# Nanobody substitutions against a bacterial DUF86 protein

The surface this nanobody covers on its target, a bacterial DUF86 domain-containing protein, is mostly helical. It joins a stretch near the start of the chain to one near the end, along with adjoining loop residues, and it mixes hydrophobic, polar and charged side chains.

Target sequence: MKKIPINQEVIFSRMREIEKNIDKLTIFKGISLENFKKGENYAIGEHYLRRALEAVFDIGTHIGSRFPGERLSTYKDVALFLGKEGIVPQNFAKEKLLKMAGYRNRLVHFYAEVSVNELYEIIQNRLEDFTEFLQYLKLFLTDKDVGY

Starting nanobody: DVQLVESGGGLVQPGGSLRLSCAASGFAFSRYTMGWFRQAPGKEREFIGAIFAPGNITYYAISERGRFTISRDNSKNTLYLQMNSLRPEDTAVYYCAAIHLLRVFMTLESDVDYWGQGTLVTVSS

Predicted structure:
């Protein structure tokens, strides 16, 4: 697949932003659900998760805009496009990016469409999905075919 | 205490091959992305490549593609660098590096959580 002109530095900047937001969420790893329900933990967790999800799909939309003829009107379309074009593996797109698209849609409609229990589950078990996405993007953007 | 100890350095002739090892202790090895840097005399430390935790996906600096292979053995807490078709310009101190699995950038010295002490590779007739 031929690459079209993409401003790699802008995308790397957004990727570092995802990394920072995910790092902020790690303060909640390993605490109990009961402790997570206290204080402002939900609001803090939701804020950083929302920003990380926004950046994932902003990157995907930016990449898609550089492909002639692509019509990406939903976050689901962006997720499937990234898999179709081999930017991420298709199974990662279908199993993990589509879930992220679902969370992103729910956050756009109303705050609190992601329950406290569900946010806790994402923080405990799904932060590595974001890291995996970043790994695939880094490979895509930097011409990394060295025999794997 | 975290330790990264490189070994396998030495003198090798141009066109030769060398395999470096990095033995890790003091942290959960499979939870860290591991990588190699090198520093030639009078130069800045430069990134060679990395292998992401915990899997086998590798990433290389463009300049090193095709001659070097990074691998890891999580059961032995050991990182490897296979270097082939060595040239005099590969002469450098080679360093093992580690970052936590939730991070992906390892191209700057400031990105790295833990460093080894280095092993010298000399490529000369």
């Amino acid at each position: 697949m031929k690459k079209i002109p993409i401003n790699q530095e802008v995308i790397f900047s957004r990727m570092r932003e995802i990394e920072k937001n995910i790092d902020k969420l790690t303060i909640f790893k390993g605490i109990s659900l009961e402790n997570f329900k206290k204080g402002e933990n939900y609001a803090i967790g939701e804020h950083y998760l929302r920003r990380a999800l926004e950046a994932v799909f902003d990157i995907g939309t930016h990449i898609g805009s550089r492909f002639p003829g692509e019509r990406l009107s939903t976050y689901k379309d962006v997720a499937l496009f990234l898999g179709k074009e081999g930017i991420v593996p298709q199974n990662f797109a279908k199993e993990k990016l589509l879930k992220m698209a679902g969370y992103r849609n729910r956050l756009v409609h109303f705050y609190a469409e992601v329950s406290v229990n569900e946010l806790y589950e994402i923080i405990q078990n799904r932060l590595e999905d974001f890291t995996e996405f970043l790994q695939y993007l880094k490979l895509f953007l930097t011409d990394k075919d060295v025999g794997y | 205490d975290v330790q990264l100890v490189e070994s396998g350095g030495g003198l090798v002739q141009p066109g030769g091959s060398l395999r470096l090892s990095c033995a890790a202790s003091g942290f959960a090895f499979s939870r860290y992305t591991m990588g190699w840097f090198r520093q030639a005399p009078g130069k800045e430390r430069e990134f060679i490549g990395a292998i992401f935790a915990p899997g086998n996906i590798t990433y290389y600096a463009i300049s090193e593609r095709g001659r070097f292979t990074i691998s890891r053995d999580n059961s032995k807490n050991t990182l490897y660098l296979q270097m082939n078709s060595l040239r005099p310009e590969d002469t450098a101190v080679y360093y093992c590096a580690a970052i936590h699995l939730l991070r992906v950038f390892m191209t700057l010295e400031s990105d790295v959580d833990y460093w080894g002490q280095g092993t010298l590779v000399t490529v000369s007739s």

All structures and binding effects described here are computed predictions, not laboratory measurements. Each variant is built on and compared with the working design, the best one so far. Substitutions are always in the binder, whose recognition loops are called CDR1, CDR2 and CDR3.

## F52N

Q: What happens when asparagine replaces F52 in CDR2?

A: Predicted affinity falls. The phenylalanine ring rests against target Q135, whereas the variant cannot be placed reliably on the target. A small amide may be unable to replace the ring's broad surface, and F52 stays.

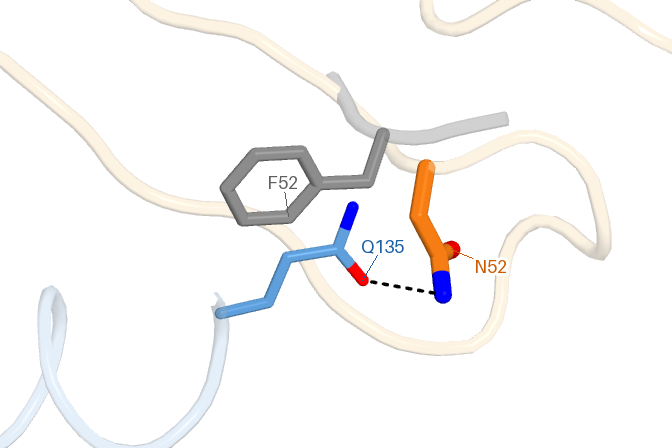
F52N beside target Q135, with the old side chain in gray, the new one in orange and the target in blue. Only one of the repeated predictions is pictured each time, with dashes for its possible hydrogen bonds; the text follows the consensus of the predictions, so the two can differ.

## T58W

Q: How does tryptophan fare in place of T58 in CDR2?

A: It is inferior by the score and is dropped. Threonine only grazes target L139, and the tryptophan variant has no dependable binding geometry. The large ring system may be hard to accommodate here.

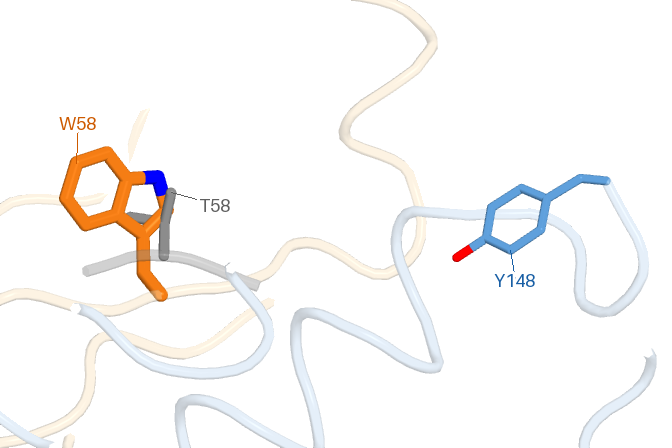
T58W, shown with target Y148.

## L101R

Q: What does arginine do in place of L101 in CDR3?

A: The calculation disfavors it, so leucine remains. L101 lies against target E128, which an arginine could in principle pair with. The variant's position is too uncertain to show whether it does.

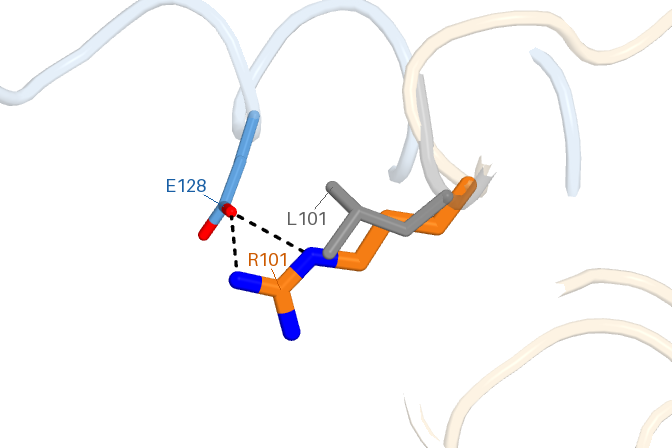
L101R, shown with target E128.

## I99Q and D111Y

Q: What follows from combining I99Q and D111Y in CDR3?

A: Predicted affinity falls sharply, and neither is kept. Binder I99 has no consistent target contact, while D111 forms a salt bridge with target R16. The variant yields no trustworthy complex. Removing the charge could be responsible, as could disturbing the loop at position 99, but the effects cannot be separated.

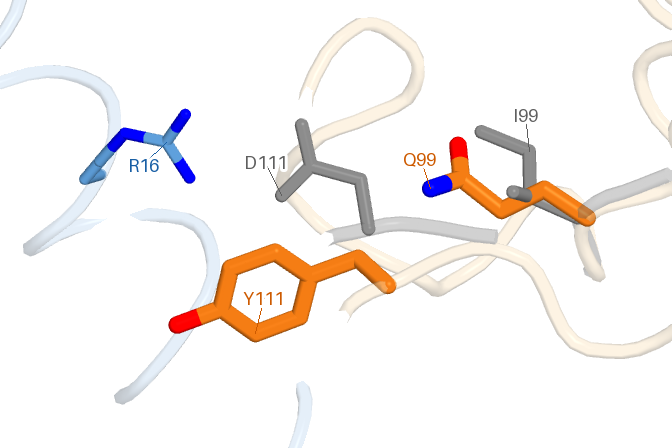
I99Q and D111Y, overlaid on the working design's pose, with target R16.

## A53E

Q: How does the design respond to glutamate at A53 in CDR2?

A: This variant is inferior by the score, and alanine stays. A53 just brushes target Q135, and with glutamate no reliable arrangement emerges. Either the added length or the charge could be at fault.

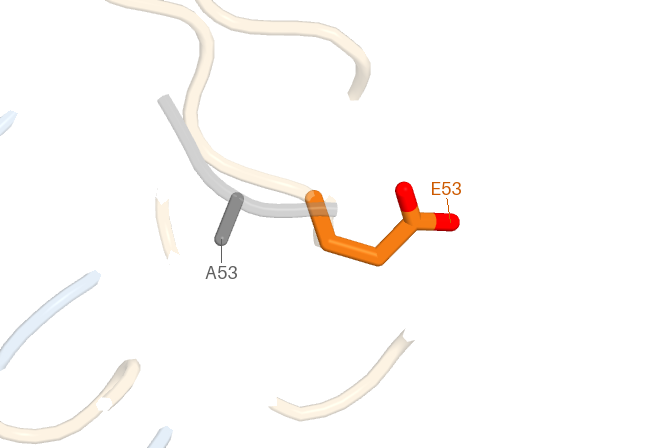
A53E, with no target residue near enough to be drawn.

## L102R

Q: What if L102 in CDR3 becomes arginine?

A: The calculation strongly disfavors the change, which is discarded. Leucine nestles against target L127 and E128, and its backbone hydrogen bonds to target T131. The variant cannot be positioned with confidence, plausibly because this site suits a nonpolar side chain better than a charged one.

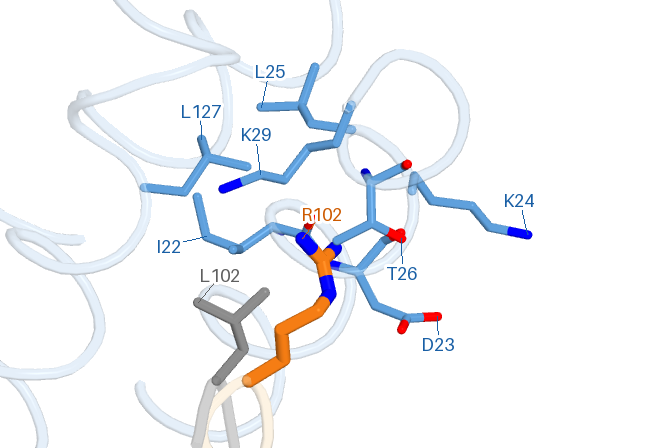
L102R, overlaid on the working design's pose, with target residues including I22, T26, K29 and L127.

## V104W

Q: What is the effect of tryptophan at V104 in CDR3?

A: Predicted affinity falls steeply, so valine is retained. V104 touches target L134 and makes a backbone hydrogen bond to target E19. The variant's placement is unresolved, but a backbone held this close to the target probably leaves little room for tryptophan.

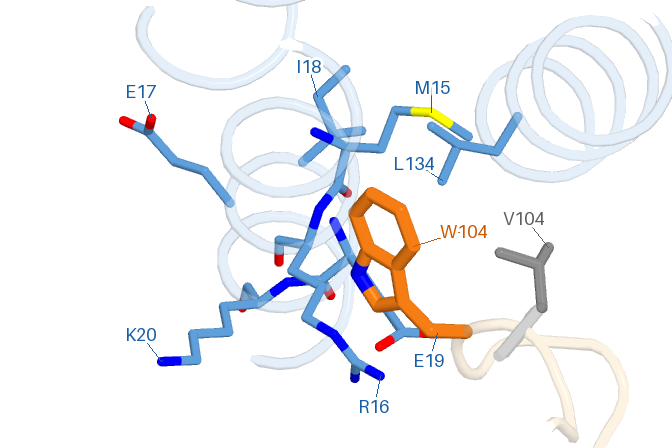
V104W, overlaid on the working design's pose, with target residues including M15, E19 and L134.

## F52Q

Q: How does glutamine compare with phenylalanine at CDR2 position 52?

A: It is far inferior by the score, and F52 remains. The ring that meets target Q135 is gone, and no credible pose is found. Both amides tried here fare worse than phenylalanine, suggesting a need for its size or nonpolar character.

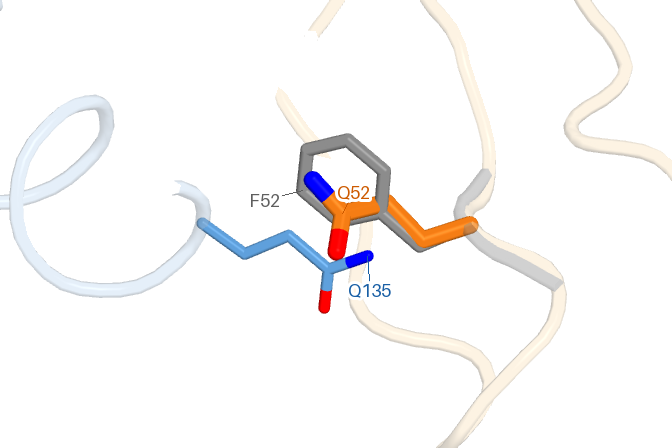
F52Q, overlaid on the working design's pose, with target Q135.

## T58Y

Q: What does tyrosine bring to CDR2 position 58?

A: Predicted affinity falls, and the substitution is set aside. Threonine's glancing contact with target L139 gives way to an uncertain complex. As with tryptophan, aromatic bulk seems a poor fit.

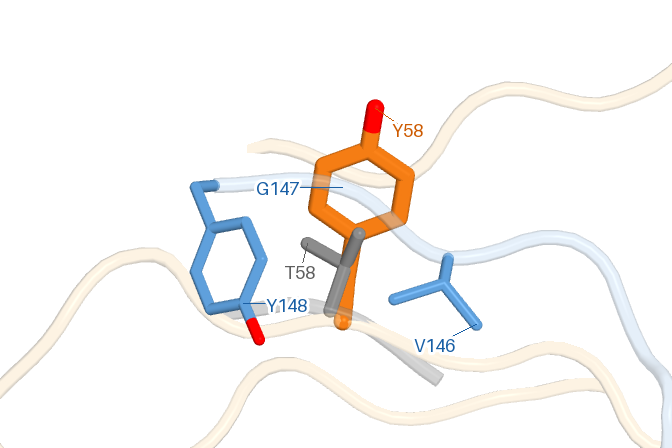
T58Y, shown with target V146, G147 and Y148.

## T58N

Q: What does asparagine do at that same position?

A: Predicted affinity is essentially unchanged, and the working design keeps T58. Asparagine skims target L139 just as threonine does. Together, the variants here suggest a position that accepts small polar residues more readily than large rings.

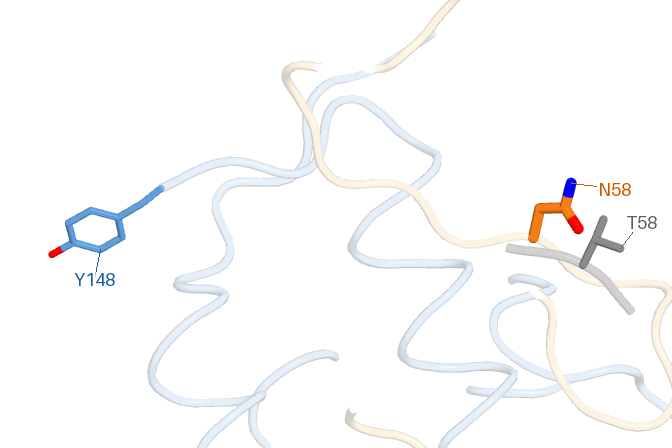
T58N, shown with target Y148.

## G55T

Q: What happens when threonine replaces G55 in CDR2?

A: Predicted affinity rises, and G55T enters the working design. Glycine makes no lasting contact, whereas threonine sits against target E132 and Y136 and hydrogen bonds to Q135. The backbone of binder A53 also gains a hydrogen bond to target Q135. With both a methyl and a hydroxyl group, threonine seems well matched to this partly polar helix face.

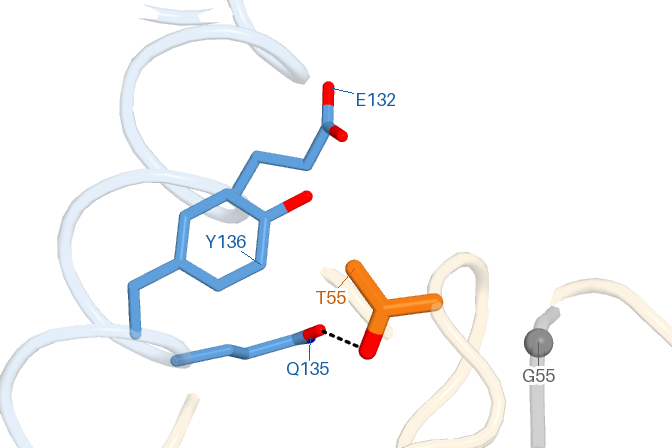
G55T with target E132, Q135 and Y136, the earlier binder overlaid on the new pose.

## I57L and L102F

Q: How do I57L in CDR2 and L102F in CDR3 fare together?

A: The pair is far superior by the score, and both are carried forward. L57 keeps isoleucine's contacts with target Y136 and L139 and also reaches Y148. In the preceding working design, L102 touches target I22, L127 and E128; F102 holds these and adds T26.

Elsewhere, binder Y59, L101 and V104 gain packing against target L139, T131 and K138, respectively. Binder F52 loses its packing with target K138, R103 its packing with target E19, and D111 its salt bridge with target R16. Wider hydrophobic coverage plausibly outweighs these losses, though neither substitution can be credited alone.

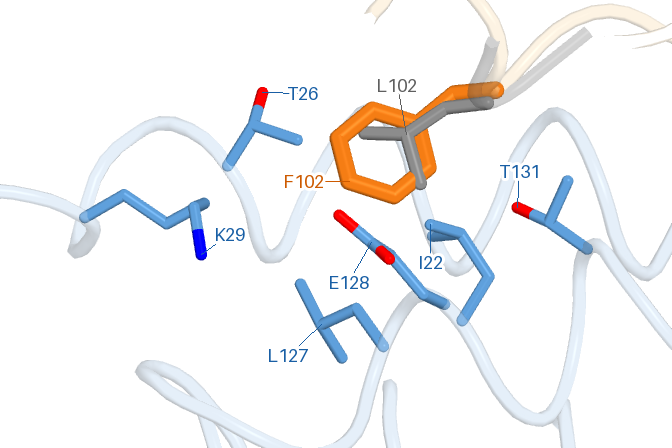
L102F, shown with target I22, T26, K29, L127, E128 and T131.

## T107D

Q: What is the effect of aspartate at T107 in CDR3?

A: The calculation favors it, and T107D joins the working design. Threonine has no regular partner on the target, but aspartate forms a salt bridge with target K138, a likely source of the gain. Binder Y59 also gains a hydrogen bond to that lysine and a contact with target K144, while binder P54 meets target T131. Binder V104 gives up its packing against target L134, Q135 and K138.

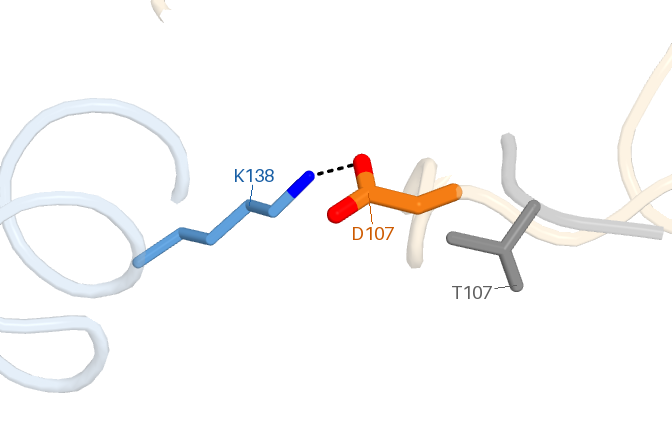
T107D, shown with target K138.

## L101R in the updated working design

Q: How does arginine at CDR3 position 101 behave in this setting?

A: Predicted affinity falls a long way, so L101 stays. Leucine lies against target E128 and T131, with a backbone hydrogen bond to T131. Arginine makes a salt bridge with E128 but loses the T131 contacts and approaches the positive charge of target K29. Binder P54 and Y59 also lose the contacts they gained with T107D, although R103 and V104 make new ones. The added charge pairing apparently cannot repay the lost fit and possible repulsion.

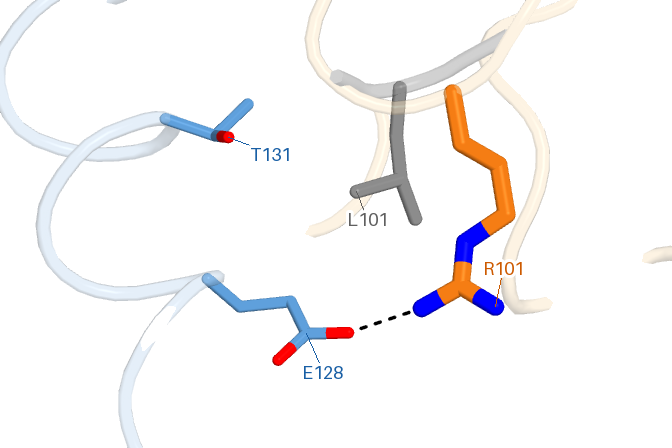
L101R, shown with target E128 and T131.

## P54Q and T55Q

Q: What if P54 and T55 in CDR2 both become glutamine?

A: The variant is heavily disfavored by the calculation and is not kept. Proline rests on target T131, while Q54 only brushes target E128 and Q135. Q55 still meets target E132 but loses threonine's contacts with Q135 and Y136. The binder shifts, and its A53 and Y59 lose their hydrogen bonds to target Q135 and K138, despite new packing by F52 and V104. Longer side chains or the loss of proline's rigidity could be the cause, but neither substitution is tested alone.

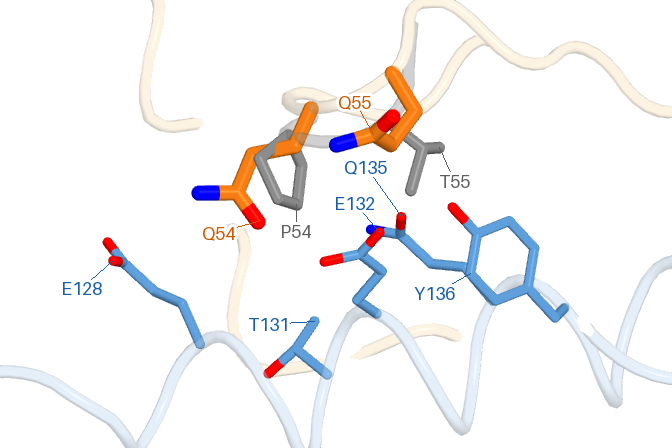
P54Q and T55Q, shown with target E128, T131, E132, Q135 and Y136.

## The final design: G55T, I57L, L102F and T107D

The best design overall carries these four substitutions. It is far superior to the starting nanobody by the score, and its interface is predicted with confidence.

Final nanobody: DVQLVESGGGLVQPGGSLRLSCAASGFAFSRYTMGWFRQAPGKEREFIGAIFAPTNLTYYAISERGRFTISRDNSKNTLYLQMNSLRPEDTAVYYCAAIHLFRVFMDLESDVDYWGQGTLVTVSS

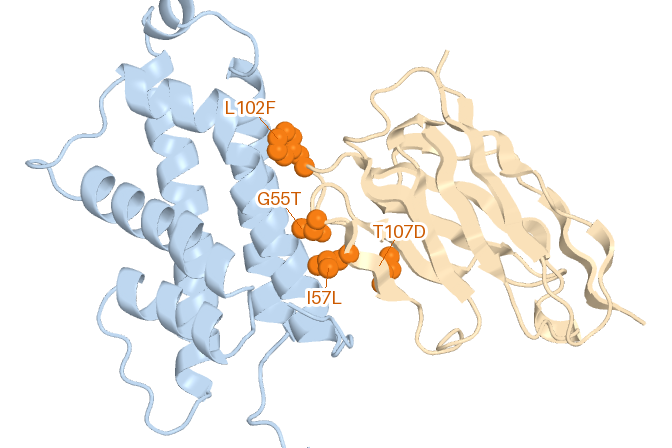
The whole final complex, with the target in pale blue, the binder in pale orange and the side chains changed by G55T, I57L, L102F and T107D as orange spheres.

## What this target wants from a binder

In CDR2, the predictions favor close packing along the target helix around Q135, Y136 and L139. That means a phenyl ring at binder position 52, a compact hydrogen-bonding threonine at 55 and an aliphatic side chain at 57. Binder A53, P54 and Y59 support this with contacts to target Q135, T131 and K138, respectively.

In CDR3, they favor nonpolar side chains: leucine at 101 against target E128 and T131, phenylalanine at 102 (tested only alongside I57L) against target I22, T26 and L127, and a small valine at 104 beside target M15 and E19. An acidic residue at binder position 107 is favored opposite target K138, and binder R103 pairs with target E19 in the final model.

The predictions disfavor amides at binder position 52, glutamate at 53, large aromatics at 58, tryptophan at 104, and the combinations P54Q with T55Q and I99Q with D111Y. They also disfavor arginine in place of the nonpolar residues at 101 and 102, even with the acidic target E128 close by.